Interviewer: How does the starting design sit on its target, a DUF4387 domain-containing protein from the Terrabacteria group?

Target sequence: MNTIEQTVKYIRSKNAGPFWLTIDAFCNSAEDTRKVADAFEREREFIAHTYKVKPEDILVFCLNDIQVAKVSFPRVPIEGSRDERDMHGGQQYVSLLDILC

Starting minibinder: GPDIIVFLEDDSVTIYLLNGKKNIMIDDDGVVLPTPPFDVPSDWKLVKEFTFNGKTVQIYKDGSLKDPEEKIKEAKELLKKIQ

Co-folded model of the target and the binder:
Amino acid sequence: MNTIEQTVKYIRSKNAGPFWLTIDAFCNSAEDTRKVADAFEREREFIAHTYKVKPEDILVFCLNDIQVAKVSFPRVPIEGSRDERDMHGGQQYVSLLDILC
Amino acid sequence: GPDIIVFLEDDSVTIYLLNGKKNIMIDDDGVVLPTPPFDVPSDWKLVKEFTFNGKTVQIYKDGSLKDPEEKIKEAKELLKKIQ
């Protein structure tokens, strides 16, 4: 078994407008894409705990046509409070790198 | 209200297609996510409004985005791709 870091070509996280955080794993094959998407689904409870969201609010996509495994979840809306921006940033994916797939 | 809302950030352009109860979000990779109805949060600023294929488009920027012009160009190209 390999980690997500060892499996993916490249991984990124970003805010997707005001309501979503999205983590994209760009893979080298359809097989690896499915393995990573399955790992995101298996680790749903871990991901929910890590990002402080409900497990049922996490959406996992296996996009074979472009070889992307995507996990998306709601973030706390930012309404001018700096305390609500602690999930902001492009490094949110780091917590997922050691997941086995 | 608008038919389409675009949100601009430093690292993303996201397009929301509004259809009452069943709104969808399209990210800058073309992936489609469902989204519930929403109000634009108060810390996002309207920077452009125009008509595209008979639809009213509003573009908002994140308060941290200092110069939206390149992102506005990117948003317009994405709108052309999804029609």

Designer: Every structure and outcome here is computed, not measured. The binder's strands and loops cover the target's stretch from Lys14 to Trp20, with aromatic side chains around target Pro18 and Phe19. Binder Val31 and Leu33 meet a neighboring hydrophobic patch, and binder aspartates pair with target Lys14 and Lys70.

Interviewer: Take Y16F+D27M+D28M+W44M. Binder Tyr16 touches target Phe19, Asp27 and Asp28 pair with target Lys70 and Lys14, and Trp44 covers target Gly17 and Pro18.

Designer: Predicted binding is weaker, and no reliable pose emerges. Methionine cannot form either salt bridge, which may matter, though the four mutations cannot be separated.

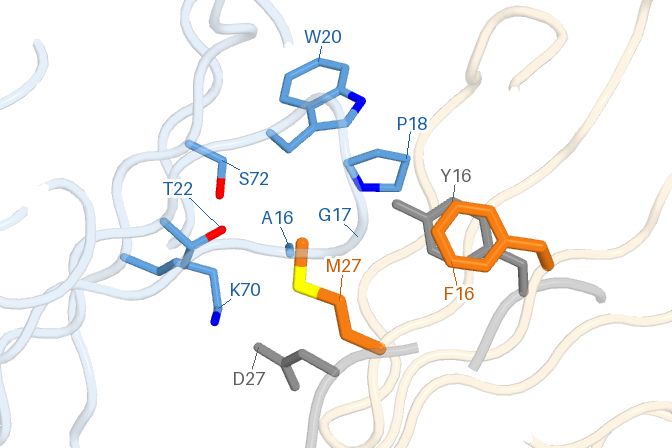
Y16F and D27M near target Pro18, Trp20 and Lys70, with old side chains gray, new ones orange and target residues blue. Only one of the repeated predictions is pictured each time, with dashes for its possible hydrogen bonds; the description keeps to bonds found in a majority of the models.

Interviewer: What about E9S+M25V+D29S+P34E? Binder Glu9 contacts target Asn15 and Gly17, Met25 touches target Trp20, Asp29 sits near target Asp24, and Pro34 grazes target Trp20 and Leu59.

Designer: The prediction is about level, so the start remains the current lead. Binder Ser29 hydrogen-bonds to target Lys70, while the other new residues make no lasting contact. Relief from charge repulsion may offset the losses.

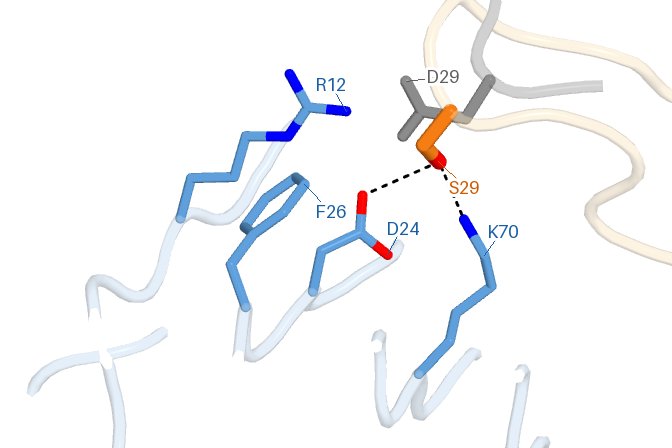
D29S beside target Asp24 and Lys70.

Interviewer: And S12T+D29E+P34L+D43R? Binder Ser12 touches target Lys14 and hydrogen-bonds to the Asn15 backbone, and binder Asp43 pairs with target Arg85. Asp29 and Pro34 sit as before.

Designer: That comes out behind in the prediction, with no dependable placement. Branching at binder position 12 could crowd the backbone bond, and binder Arg43 could repel target Arg85.

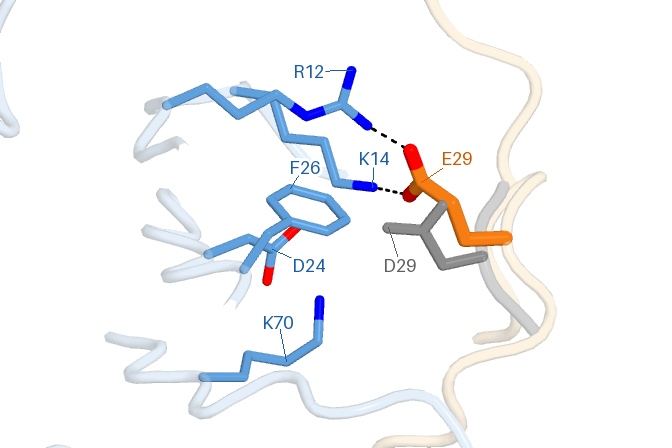
D29E near target Lys14, Asp24 and Lys70.

Interviewer: Consider E9L+D11Q+S12N+F38I. Binder Glu9, Asp11 and Ser12 line target Lys14, Asn15 and Gly17, while binder Phe38 rests on target Phe19.

Designer: It is predicted to bind worse, and its position is uncertain. Leucine cannot reproduce Glu9's hydrogen bond to the target backbone, but serine lost that harmlessly, so the other changes may contribute.

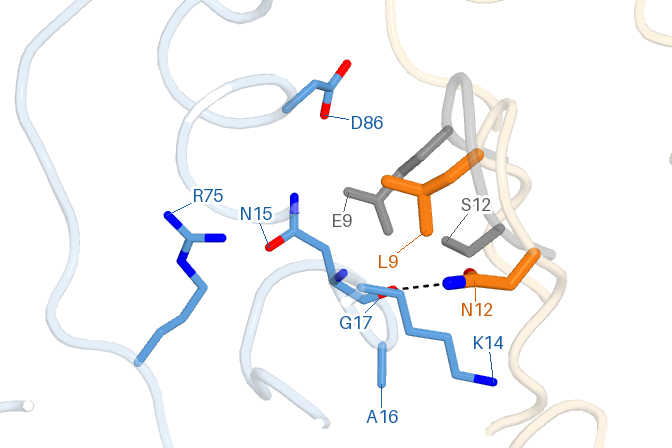
S12N and E9L along target Lys14, Asn15 and Gly17.

Interviewer: E9D+D11L+D28E changes binder Glu9, at target Asn15 and Gly17, and the two aspartates at target Lys14.

Designer: Predicted binding is essentially unchanged, and the current lead stays. Binder Asp9 hydrogen-bonds to target Asn15, Leu11 lies against target Lys14, and Glu28 keeps the salt bridge. Each seems to fill much the same role.

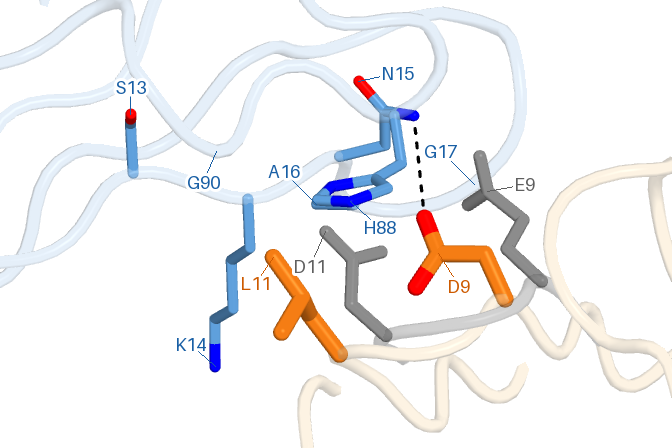
D11L and E9D beside target Lys14 and Asn15.

Interviewer: How about L33R+D43N+W44Y? Binder Leu33 lies on target Trp20, Leu59 and Phe61, Asp43 pairs with target Arg85, and Trp44 covers target Gly17 and Pro18.

Designer: Predicted binding is much stronger, and this becomes the current lead. Binder Arg33 still touches target Trp20 and Leu59 and adds a hydrogen bond to target Ser72. Binder Asn43 meets target Ile78, and Tyr44 stays on target Pro18. Arginine's long stem and polar tip plausibly suit a greasy patch bordered by a hydroxyl, though the credit belongs to the trio.

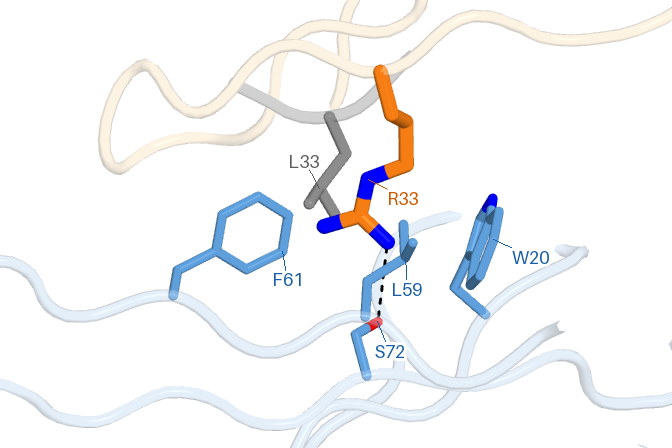
L33R among target Trp20, Leu59, Phe61 and Ser72.

Interviewer: From there, E9D+V31G+R33M+N43D. Binder Glu9 now pairs with target Arg75, Val31 touches target Phe61 and Leu63, Arg33 bonds to target Ser72, and Asn43 meets target Ile78.

Designer: This falls far behind in the prediction. Binder Asp9 loses its salt bridge, Gly31 scarcely reaches target Phe61, and Met33 fills the patch without the hydrogen bond. New salt bridges, including binder Asp43 to target Arg82, apparently cannot compensate.

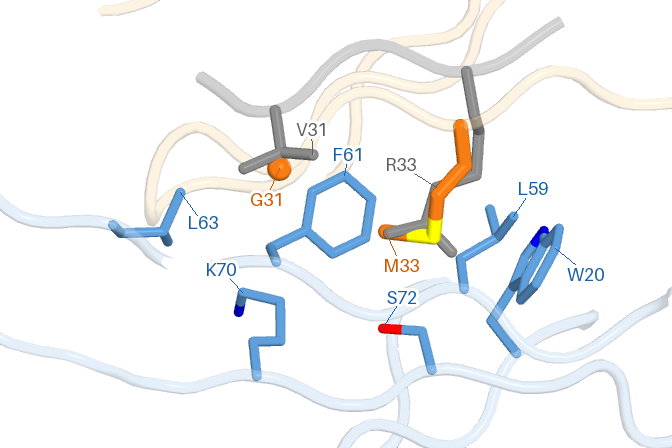
R33M and V31G facing target Trp20, Phe61, Leu63 and Ser72.

Interviewer: Then F7L+T14I+F38Y? Binder Phe7 sits on target Pro18, Thr14 on target Ala16 and Gly17, and Phe38 on target Phe19.

Designer: It is predicted to bind much worse, without a settled pose. Losing a ring and enlarging a residue close to the target backbone could both spoil the fit.

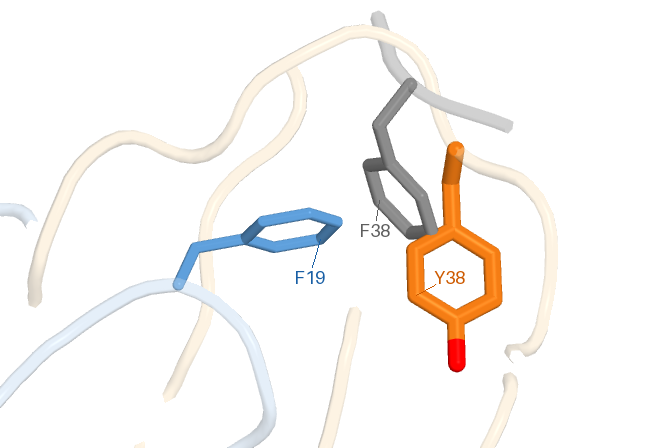
F38Y next to target Phe19.

Interviewer: In Y16T+D27R+D29L+Y44F, the binder's tyrosines leave target Phe19 and Pro18. Both aspartates currently pair with target Lys70, and Asp29 also touches target Ile66.

Designer: Predicted binding is far weaker, and no convincing complex forms. Removing both acids and putting arginine beside that lysine probably turns attraction into repulsion.

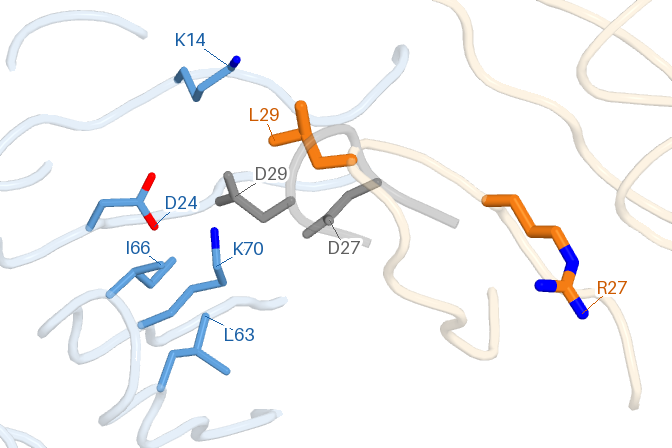
D29L and D27R around target Asp24, Ile66 and Lys70.

Interviewer: What of E9W+D27K+F38V+N43S? Binder Glu9 and Asp27 pair with target Arg75 and Lys70, while Phe38 and Asn43 touch target Phe19 and Ile78.

Designer: The variant comes out well behind in the prediction, its placement unresolved. Again a positive charge replaces binder Asp27, and tryptophan may be too bulky for Glu9's spot.

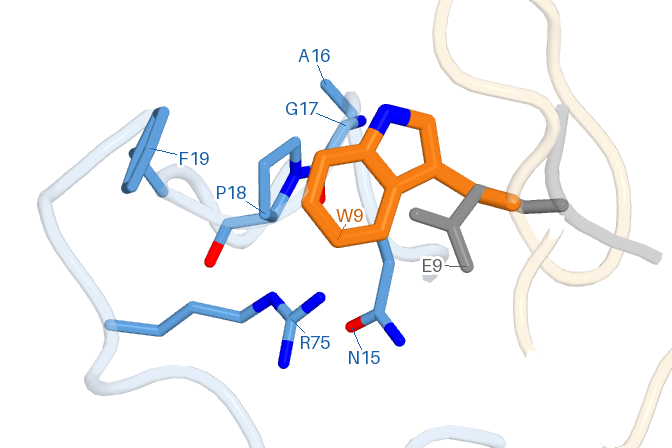
E9W near target Gly17 and Arg75, with the variant laid onto the earlier design's pose.

Interviewer: D10E+P34E+K45P+D62S alters four binder residues with no persistent target contact.

Designer: It is predicted to bind better and becomes the current lead. The new residues make no persistent contact either. Binder Phe7 gains target Phe19, while Thr14 loses target Gly17 and Met25 loses target Trp20. The contacts don't explain the gain, though proline might stiffen the loop after binder Tyr44.

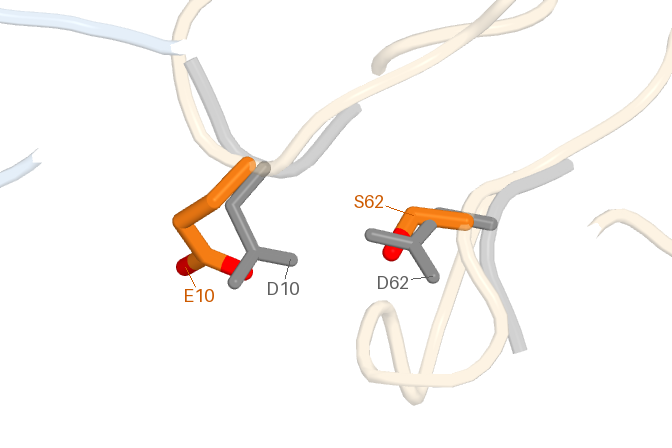
D10E and D62S, with no target residue close enough to draw.

Interviewer: Now F7Y+V31P+R33I. Binder Phe7 covers target Pro18 and Phe19, Val31 touches target Phe61 and Leu63, and Arg33 spans target Trp20, Leu59 and Ser72.

Designer: Predicted binding is much weaker. Binder Tyr7 keeps its neighbors, but Pro31 trades target Leu63 for Lys70, and Ile33 packs without bonding to target Ser72. That missing bond may matter, and proline could distort the binder's strand.

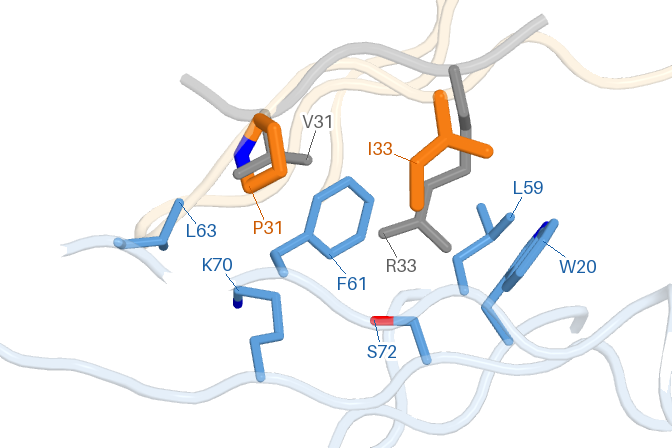
R33I and V31P facing target Trp20, Phe61, Lys70 and Ser72.

Interviewer: And E9Y+D11S+D29V? Binder Glu9 pairs with target Arg75, Asp11 touches target Lys14, and Asp29 pairs with target Lys70 beside Leu63 and Ile66.

Designer: It lands far behind in the prediction, with no trustworthy pose. Stripping three acids from a binder facing these positive side chains is a plausible cause.

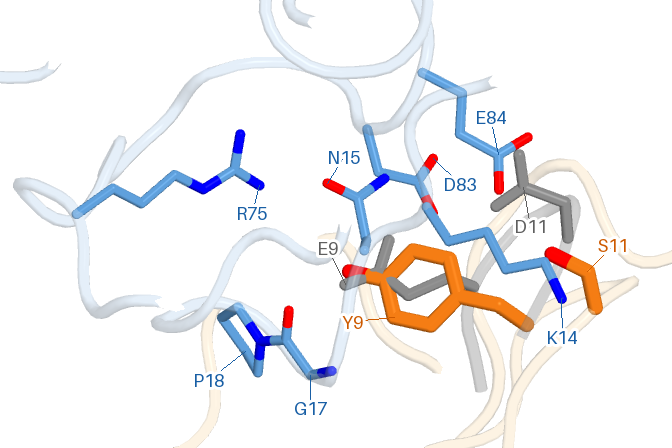
E9Y and D11S near target Lys14, Gly17 and Arg75.

Interviewer: F7V+V31I+R33K changes binder Phe7, on target Pro18 and Phe19, Val31, on target Phe61 and Leu63, and Arg33, bonded to target Ser72.

Designer: This is predicted to bind far worse, and its docking is unclear. Lysine keeps the charge but lacks arginine's reach and flat tip. Losing the ring at binder position 7 could matter just as much.

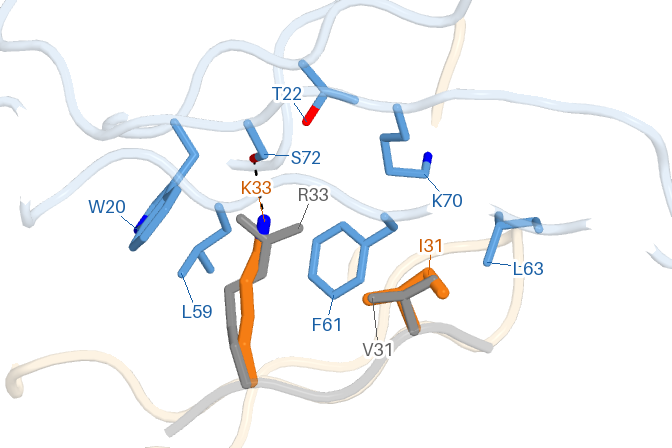
R33K and V31I near target Trp20, Phe61 and Ser72.

Interviewer: How does F7M+D29H+V31A+D39M fare? Binder Phe7 and Val31 sit as just described, Asp29 pairs with target Lys70, and Asp39 brushes target Phe19.

Designer: Predicted binding is weaker. Binder Met7 keeps Phe7's contacts and Met39 still only brushes the target. Binder His29 swaps the salt bridge for a hydrogen bond, Ala31 loses target Leu63, and Glu9 loses target Arg75. Poorer charge pairing may outweigh the packing retained.

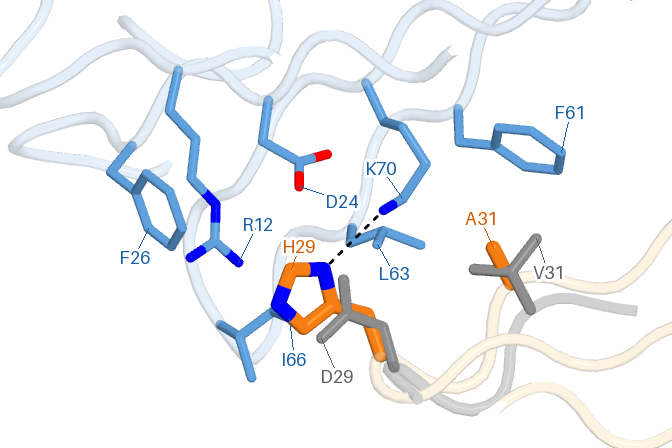
D29H and V31A near target Phe26, Phe61, Ile66 and Lys70.

Interviewer: Take S12H+Y16G+P41M. Binder Ser12 bonds to the target's Asn15 backbone, Tyr16 touches target Phe19, and Pro41 nestles against target Pro18, Phe19 and Pro77.

Designer: It trails badly in the prediction and finds no clear pose. Histidine may not fit the serine's space, while glycine removes a ring and could loosen the binder's strand.

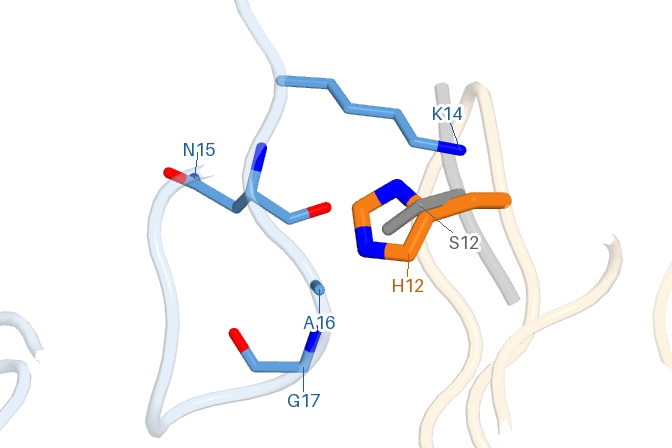
S12H beside target Lys14 and Asn15.

Interviewer: What about Y16F+D28W+D39M? Binder Tyr16 touches target Phe19, Asp39 brushes it, and Asp28 pairs with target Lys14.

Designer: Predicted binding is far weaker. Binder Phe16 loses steady contact, and Met39 adds little. Binder Trp28 touches target Phe26 and hydrogen-bonds to target Asp24, but the salt bridges to target Lys14 and Arg75 disappear. The new contacts seem a poor exchange.

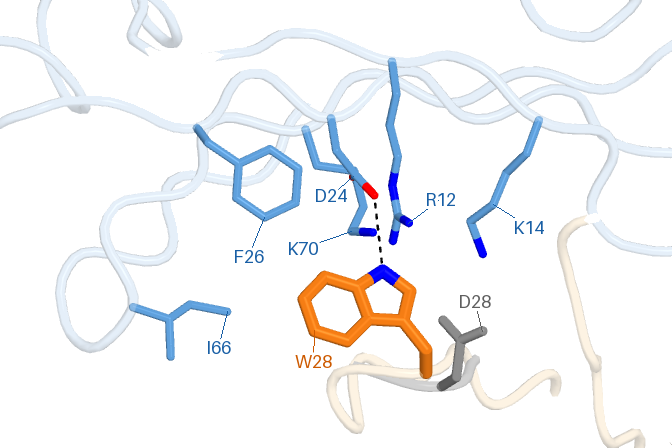
D28W among target Lys14, Asp24 and Phe26.

Interviewer: And D28S+R33M+N43K? Binder Asp28 pairs with target Lys14, Arg33 bonds to target Ser72, and Asn43 now touches target Glu79.

Designer: It is predicted to bind much worse. Binder Ser28 hydrogen-bonds to target Lys14, Lys43 pairs with target Glu79, and Met33 packs broadly. Yet the bond to target Ser72 and the salt bridge to target Arg75 are gone, suggesting again that packing alone cannot replace them.

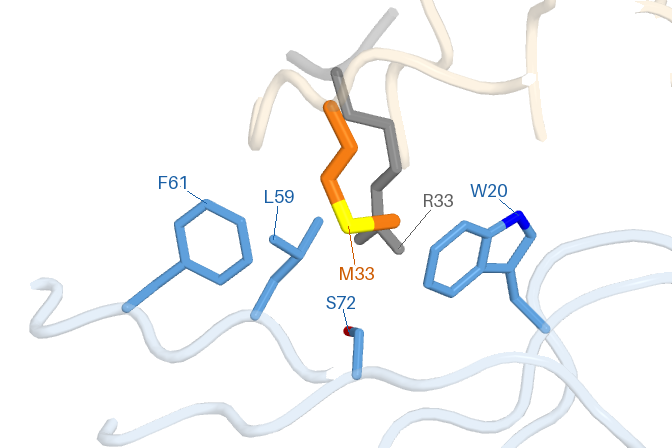
R33M against target Trp20, Leu59, Phe61 and Ser72.

Interviewer: Which design is best overall?

Designer: The one carrying L33R+D43N+W44Y and D10E+P34E+K45P+D62S. Its predicted binding is far stronger than the start's, with a confidently modelled interface.

Final sequence: GPDIIVFLEEDSVTIYLLNGKKNIMIDDDGVVRETPPFDVPSNYPLVKEFTFNGKTVQIYKSGSLKDPEEKIKEAKELLKKIQ

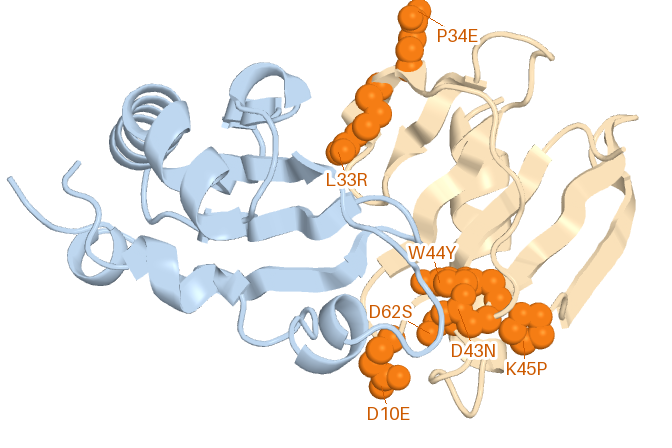
The final complex, with the target pale blue, the binder pale orange and side chains that differ from the start as orange spheres.

Interviewer: So what does this target want from a binder?

Designer: Mutations always came in groups, so single positions are inferences. The predictions favor arginine at binder position 33, lying across target Trp20 and Leu59 to reach Ser72, with Val31 on target Phe61 and Leu63. They favor rings around target Pro18 and Phe19, from binder Phe7, Tyr16, Phe38, Pro41 and Tyr44, the last also bonding to target Arg75. Small polar residues suit binder positions 12 and 14, against the target backbone. Acids belong at binder position 9 for target Arg75, 28 for target Lys14, and 27 and 29 for target Lys70, although serine at 9 and 29 is tolerated in the starting design.

The predictions argue against positive charge at binder position 27, bulk at 9 or 12, shrinking the aromatic residues, and trading salt bridges or Arg33's hydrogen bond for extra hydrophobic contact.